Side-chain changes in a minibinder against a YaaR family protein

The starting design is a 72-residue minibinder that rests its third and fourth helices against a mostly helical patch of its target, a YaaR family protein from Bacillaceae.

Target sequence: MVQTQDQKMKIQTLNRLIGDIEGAGQRLVRSRTFRELAKYKALVKRFVKEAVEYGLELKQSTSWNEYGQSRPLKTVETIDAKLVELSEEILNKEKSSLEILEMIGEIKGLLINLYT

Starting binder sequence: QSPAELAALKKLIKKLFKEPDVEEALRVIRQFGSFVDAIDVITEAADEDPDADEDVVEEILFIALKVFDAQD

The predicted pose of the binder on its target:
């Protein structure tokens, strides 16, 4: 794999966003406000955008075939579904803080899988 | 969206904090090109306005959440 300065900056951006998402998730668990939910969702959506762009750059440089392309799309769909589920739990206020924290951990794992 | 467009939208959001109106909130929020931009501007506006009513800020953020979820 050939790393360029652009790819190094994208990885640094993705790593920074993971930290921001972790912090926002912890605040969301504590406050359970629409403000913290919106901030968390915005960071996750920003991460997904950056990770997909990074993945496309890698595929163009490696000449990957069709088989490899379907995994990022399935992961994005799963993240989107988890975000909808998380939003519904916050709006309905039916889940414990531990359950919300578990959902946030699942989303974090999916985000890491998206760009590694 | 350009920084000038986002600055203009931020001013409209701050006006909504003082004069809340669901129809106007919908019209303003729909002008954002993305959920990310909308949330960034709304939260920045709230952070910059210590007089903003937290319940109104929450309502505007709820509307933004609904607007952008409906586009899926």
């Amino acid at each position: 794999m050939v790393q360029t300065q652009d790819q190094k900056m994208k990885i640094q951006t993705l790593n920074r966003l993971i930290g921001d998402i972790e912090g926002a998730g912890q605040r969301l668990v504590r406050s359970r406000t629409f403000r913290e939910l919106a901030k968390y969702k915005a960071l996750v959506k920003r991460f997904v955008k950056e990770a997909v762009e990074y993945g496309l750059e890698l595929k163009q440089s490696t000449s990957w075939n069709e088989y490899g392309q379907s995994r990022p799309l399935k992961t994005v769909e799963t993240i989107d579904a988890k975000l909808v589920e998380l939003s519904e739990e916050i709006l309905n206020k039916e889940k414990s803080s531990l359950e919300i924290l578990e959902m946030i951990g699942e989303i974090k794992g999916l985000l890491i899988n998206l760009y590694t | 969206q350009s920084p000038a467009e986002l600055a203009a939208l931020k001013k409209l959001i701050k006006k909504l904090f003082k004069e809340p109106d669901v129809e106007e909130a919908l019209r303003v929020i729909r002008q954002f090109g993305s959920f990310v931009d909308a949330i960034d501007v709304i939260t920045e506006a709230a952070d910059e306005d210590p007089d903003a009513d937290e319940d109104v800020v929450e309502e505007i953020l709820f509307i933004a959440l609904k607007v952008f979820d409906a586009q899926d």

All structures and effects described here are computed, not measured, with each predicted complex judged at its binding interface.

From helix 3, the binder's Phe35, Val36 and Ile39 gather around the target's small Ala38 and Ala42. From helix 4, Phe62 and Leu65 meet target Phe34, while Glu58 hydrogen bonds to the target backbone. Binder Asp40, Asp47 and Asp69 form salt bridges with target Arg46, Arg35 and Lys41, respectively. Each round mutates the best design so far, called the reference, and is compared with it.

What does D72Q do at the binder's tail? The predicted effect is positive, and this variant becomes the reference. Asp72 has no lasting contact with the target, and the neutral Gln72 only grazes target Lys45, so the contacts leave the gain largely unexplained.

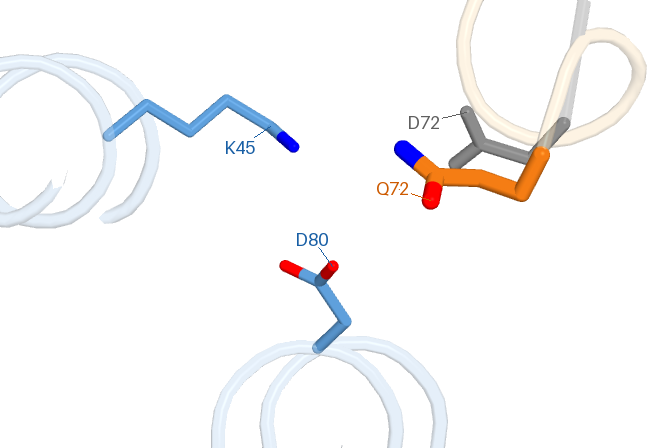
D72Q with target Lys45 and Asp80, showing the old side chain in gray, the new one in orange and target residues in blue. These views use one predicted model apiece and draw its polar contacts as dashes; the text counts only contacts that most of the models share.

How does V36T+Q72Y fare? It is expected to be a much weaker binder and is set aside. Binder Val36 lies against target Ala42 in the reference, but the variant cannot be placed reliably. Threonine's hydroxyl may suit that contact poorly, or the bulky tyrosine may be at fault; the pair cannot tell us which.

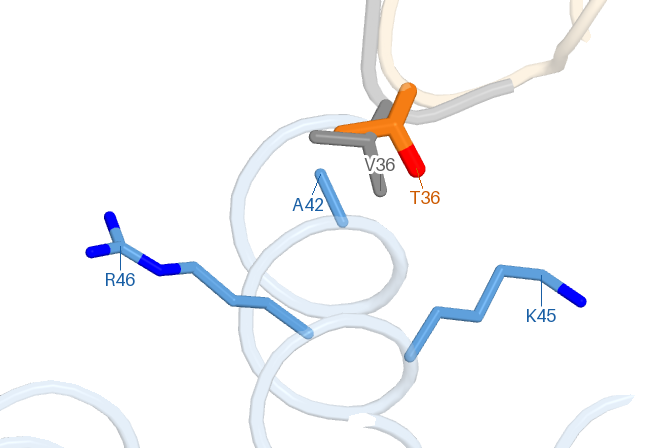
V36T with target Ala42, Lys45 and Arg46.

What happens when E58D shortens an acidic side chain on helix 4? It is predicted to impair binding severely, so Glu58 stays. The glutamate touches target Thr33 and Phe34 and hydrogen bonds to the backbone of Phe34 and Arg35. With aspartate, no dependable binding arrangement emerges, leaving the cause uncertain.

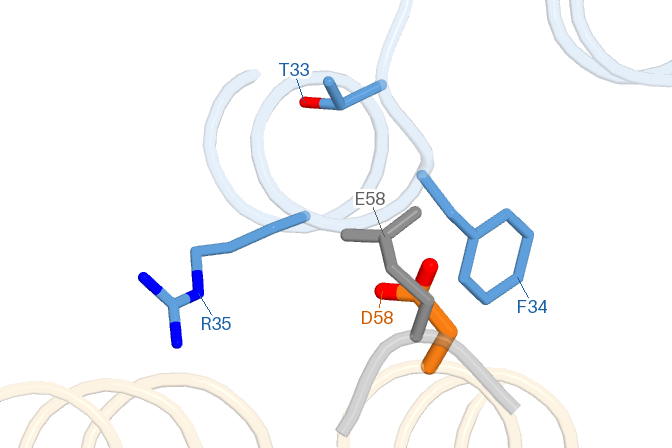
E58D with target Thr33, Phe34 and Arg35.

What about I39V+L61Y, one mutation on each contact helix? The pair is predicted to stabilize the complex greatly, and both carry forward. Binder Val39 keeps isoleucine's contacts with target Ala38 and Ala42 and adds target Lys39, from which binder Thr43 draws back. Where Leu61 meets only target Arg35, Tyr61 also reaches Phe34 and Ala38. A smaller side chain alongside a broader ring may let the helices sit more snugly, though neither mutation can be credited alone.

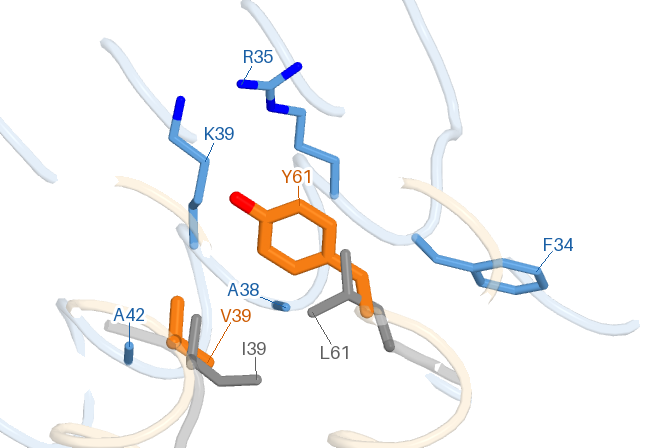
I39V+L61Y with target Phe34, Arg35, Ala38, Lys39 and Ala42.

Does S34E, which adds a negative charge to a binder loop, make a difference? Predicted binding is about the same, and the reference stands. Neither serine nor glutamate holds a contact with the target, which probably explains the indifference.

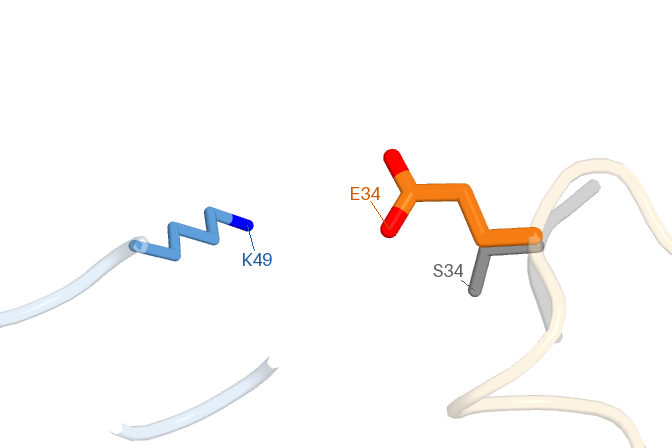
S34E with target Lys49.

How does E58D behave in the current reference? This time the predicted effect is neutral, and Glu58 is retained. Asp58 touches target Thr33 and Phe34 and makes the same backbone hydrogen bonds as glutamate. The shorter acid can evidently reach, and I39V+L61Y may have made the interface more forgiving.

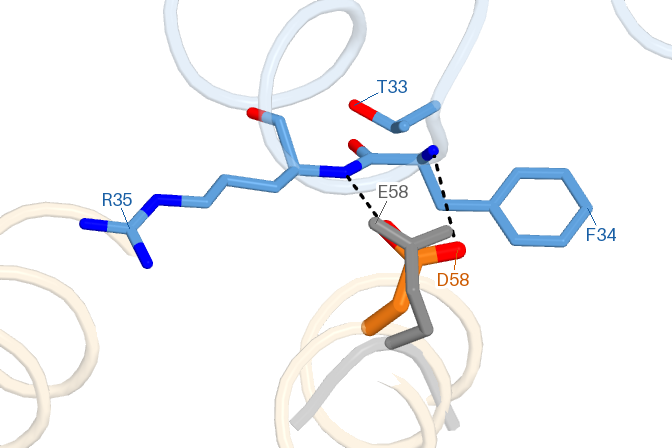
E58D beside target Thr33, Phe34 and Arg35.

What follows when F35D trades a ring for an acid on helix 3? The mutation is predicted to destabilize the complex and is dropped. Binder Phe35 spreads across target Ala38, Lys41, Ala42 and Lys45, whereas Asp35 offers only a salt bridge to Lys45. Lysines have long hydrocarbon stems, and covering these and the alanines seems worth more than pairing with a charged tip.

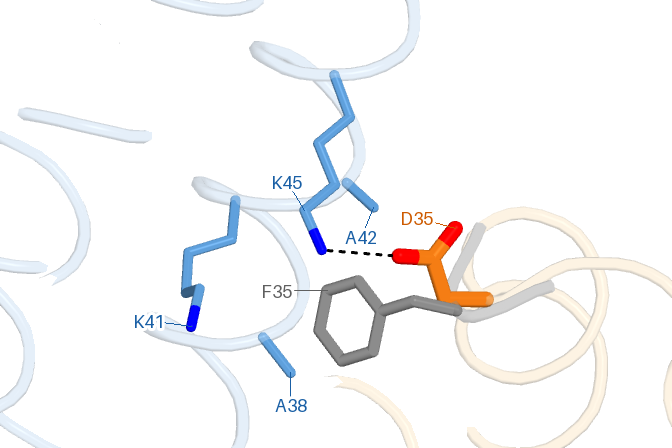
F35D with target Ala38, Lys41, Ala42 and Lys45.

What is the effect of F62R+L65A on helix 4? It is predicted to be strongly negative, so neither mutation is kept. Binder Arg62 still meets target Phe34 but loses phenylalanine's contact with Leu91. Ala65 gives up leucine's hold on target Phe34, Leu37, Ala38 and Lys41. Lost hydrophobic contact is the likely cost, though each mutation's share is unknown.

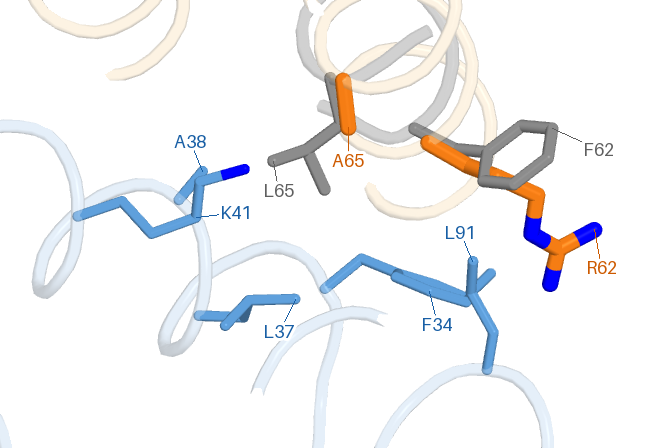
F62R+L65A with target Phe34, Leu37, Ala38, Lys41 and Leu91.

And if L65W puts a larger side chain there? A much weaker binder is expected, and the reference is unchanged. Trp65 keeps target Leu37, Ala38 and Lys41 and reaches Ser87, but loses Phe34. Binder Phe35 also parts from target Lys45, suggesting that the big ring disturbs the fit beyond its own position.

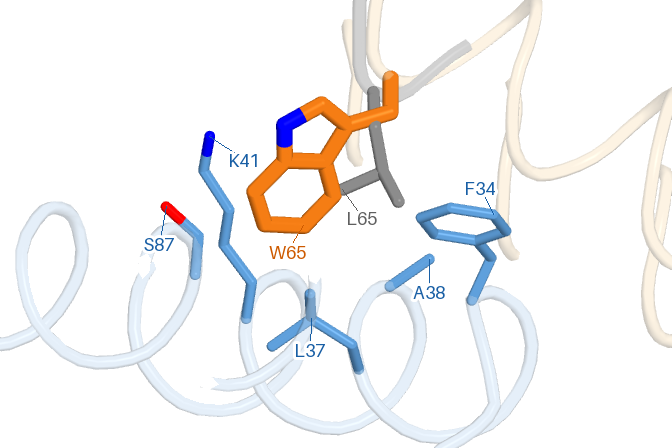
L65W with target Phe34, Leu37, Ala38, Lys41 and Ser87.

Where does E58D+Y61F land? Its predicted binding is roughly level with the reference, which stays. Binder Asp58 loses touch with target Thr33 but preserves the backbone hydrogen bonds. Phe61 covers target Phe34, Arg35 and Ala38 just as tyrosine does, so the hydroxyl appears dispensable.

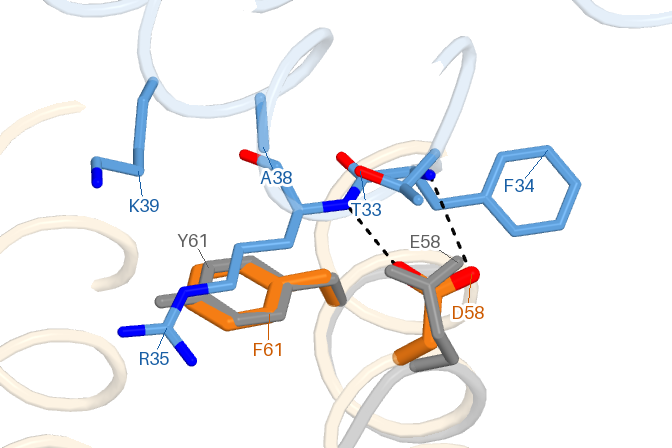
E58D+Y61F with target Thr33, Phe34, Arg35, Ala38 and Lys39.

How does helix 3 respond to F35L+T43W? The combination is predicted to destabilize the complex badly and is discarded. In the reference, Phe35 makes broad contact and Thr43 just brushes target Lys39; the variant's position is too uncertain to read. Losing the phenyl ring, crowding by tryptophan, or both could be responsible.

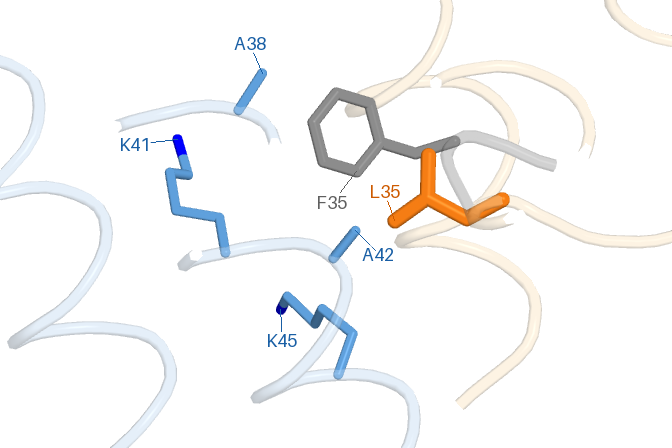
F35L with target Ala38, Lys41, Ala42 and Lys45.

What comes of L65I, which changes branching without changing size? It is predicted to improve binding and joins the reference. Ile65 retains leucine's contacts with target Phe34, Leu37 and Ala38 while releasing Lys41, and binder Asp69 gains a hydrogen bond to target Ser87. The new shape may let helix 4 settle so that this bond can form.

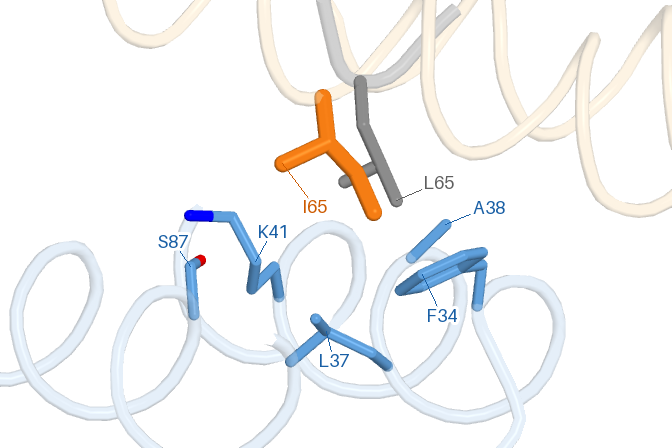
L65I with target Phe34, Leu37, Ala38, Lys41 and Ser87.

Does V36E, an extra acid on helix 3, shift the balance? The predicted effect is negligible, and Val36 remains. Valine touches only target Ala42, while glutamate also lies along Lys45 and Arg46, without forming a salt bridge. The added contact may be offset by the cost of drawing a charge partly out of water.

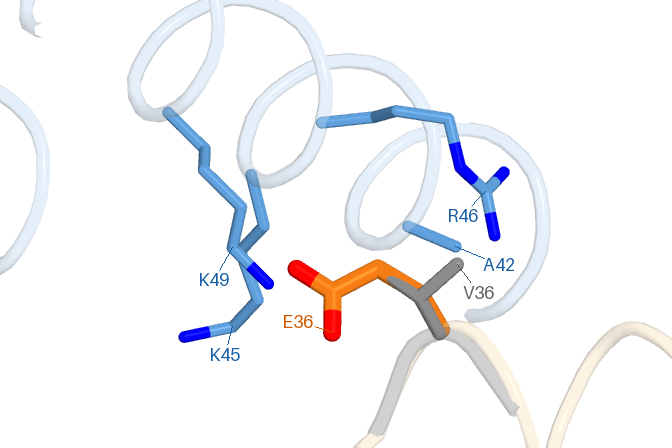
V36E with target Ala42, Lys45, Arg46 and Lys49.

What do the two lysines of A46K+E58K bring? They are predicted to impair binding heavily and are not adopted. In the reference, Ala46 skims target Arg35 and Glu58 bonds to the target backbone, but the variant finds no trustworthy placement. Lysine cannot accept hydrogen bonds as an acid does, and either new charge might repel target Arg35.

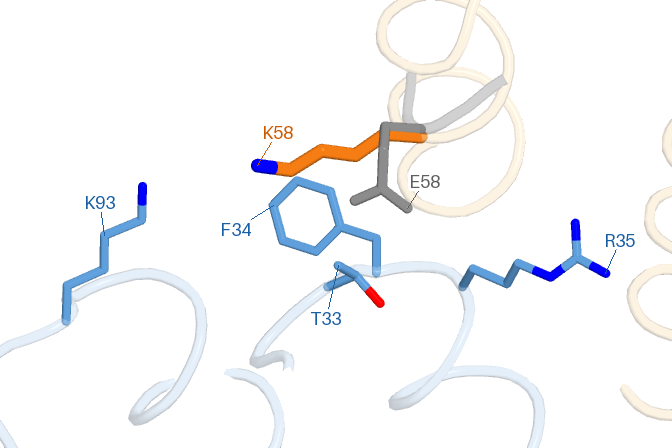
E58K with target Thr33, Phe34, Arg35 and Lys93, with the variant superimposed on the reference's pose.

What does E58D do now that the reference includes Ile65? Predicted binding is essentially unchanged, and Glu58 keeps its place. Asp58 preserves the contacts with target Thr33 and Phe34 and the backbone hydrogen bonds to Phe34 and Arg35. Binder Asp47 loses its salt bridge with target Arg35, apparently at little net cost.

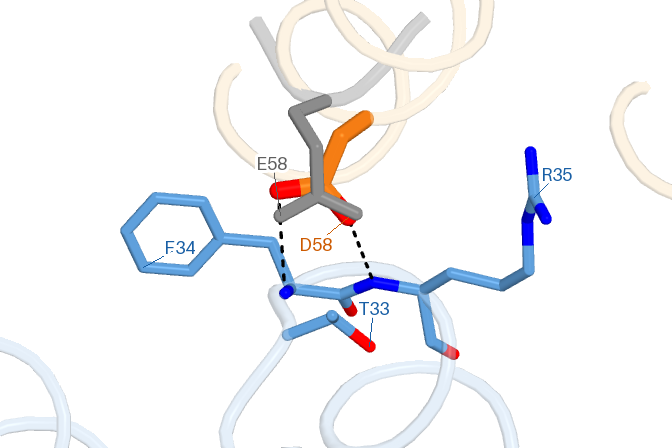
E58D next to target Thr33, Phe34 and Arg35.

How does V39D play out in the middle of helix 3? This variant is expected to be a far weaker binder, so valine is kept. Binder Val39 nestles against target Ala38, Lys39 and Ala42, whereas the aspartate variant yields no convincing complex. Burying a charge against the alanines is probably costly, even with a lysine nearby.

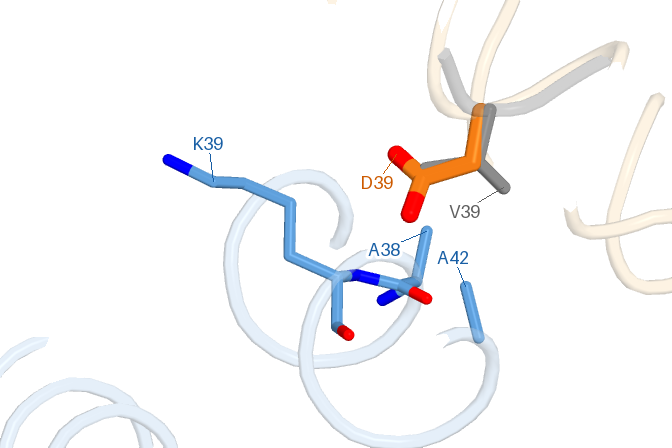
V39D with target Ala38, Lys39 and Ala42, with the variant overlaid on the reference's pose.

The best design of the series carries I39V+L61Y+L65I+D72Q. It is expected to be a much stronger binder than the starting design, and its interface is predicted with confidence.

Final binder sequence: QSPAELAALKKLIKKLFKEPDVEEALRVIRQFGSFVDAVDVITEAADEDPDADEDVVEEIYFIAIKVFDAQQ

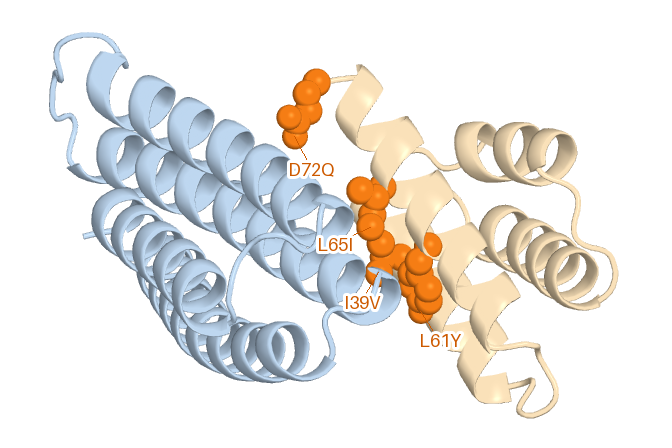
The whole final complex, with the target in pale blue, the binder in pale orange and the side chains that differ from the start as orange spheres.

Against this target, the predictions favor a close hydrophobic fit over its Phe34, Leu37, Ala38 and Ala42. On binder helix 3, that means phenylalanine at 35 and a compact nonpolar residue such as valine at 39. On helix 4, it means tyrosine or phenylalanine at 61, phenylalanine at 62 and a medium-sized branched side chain at 65, where isoleucine does best.

Around that core, the predictions favor acids. Binder position 58 accepts hydrogen bonds from the target backbone, and glutamate is the safer choice because aspartate matches it only in designs that include I39V+L61Y. Binder Asp40, Asp47 and Asp69 pair with target Arg46, Arg35 and Lys41, while binder positions 34 and 36 tolerate glutamate without gaining from it. The changes to avoid, as predicted, are aspartate at binder position 35 or 39 and tryptophan at 65, along with the pairs V36T+Q72Y, F62R+L65A, F35L+T43W and A46K+E58K, whose costs cannot be pinned on a single mutation.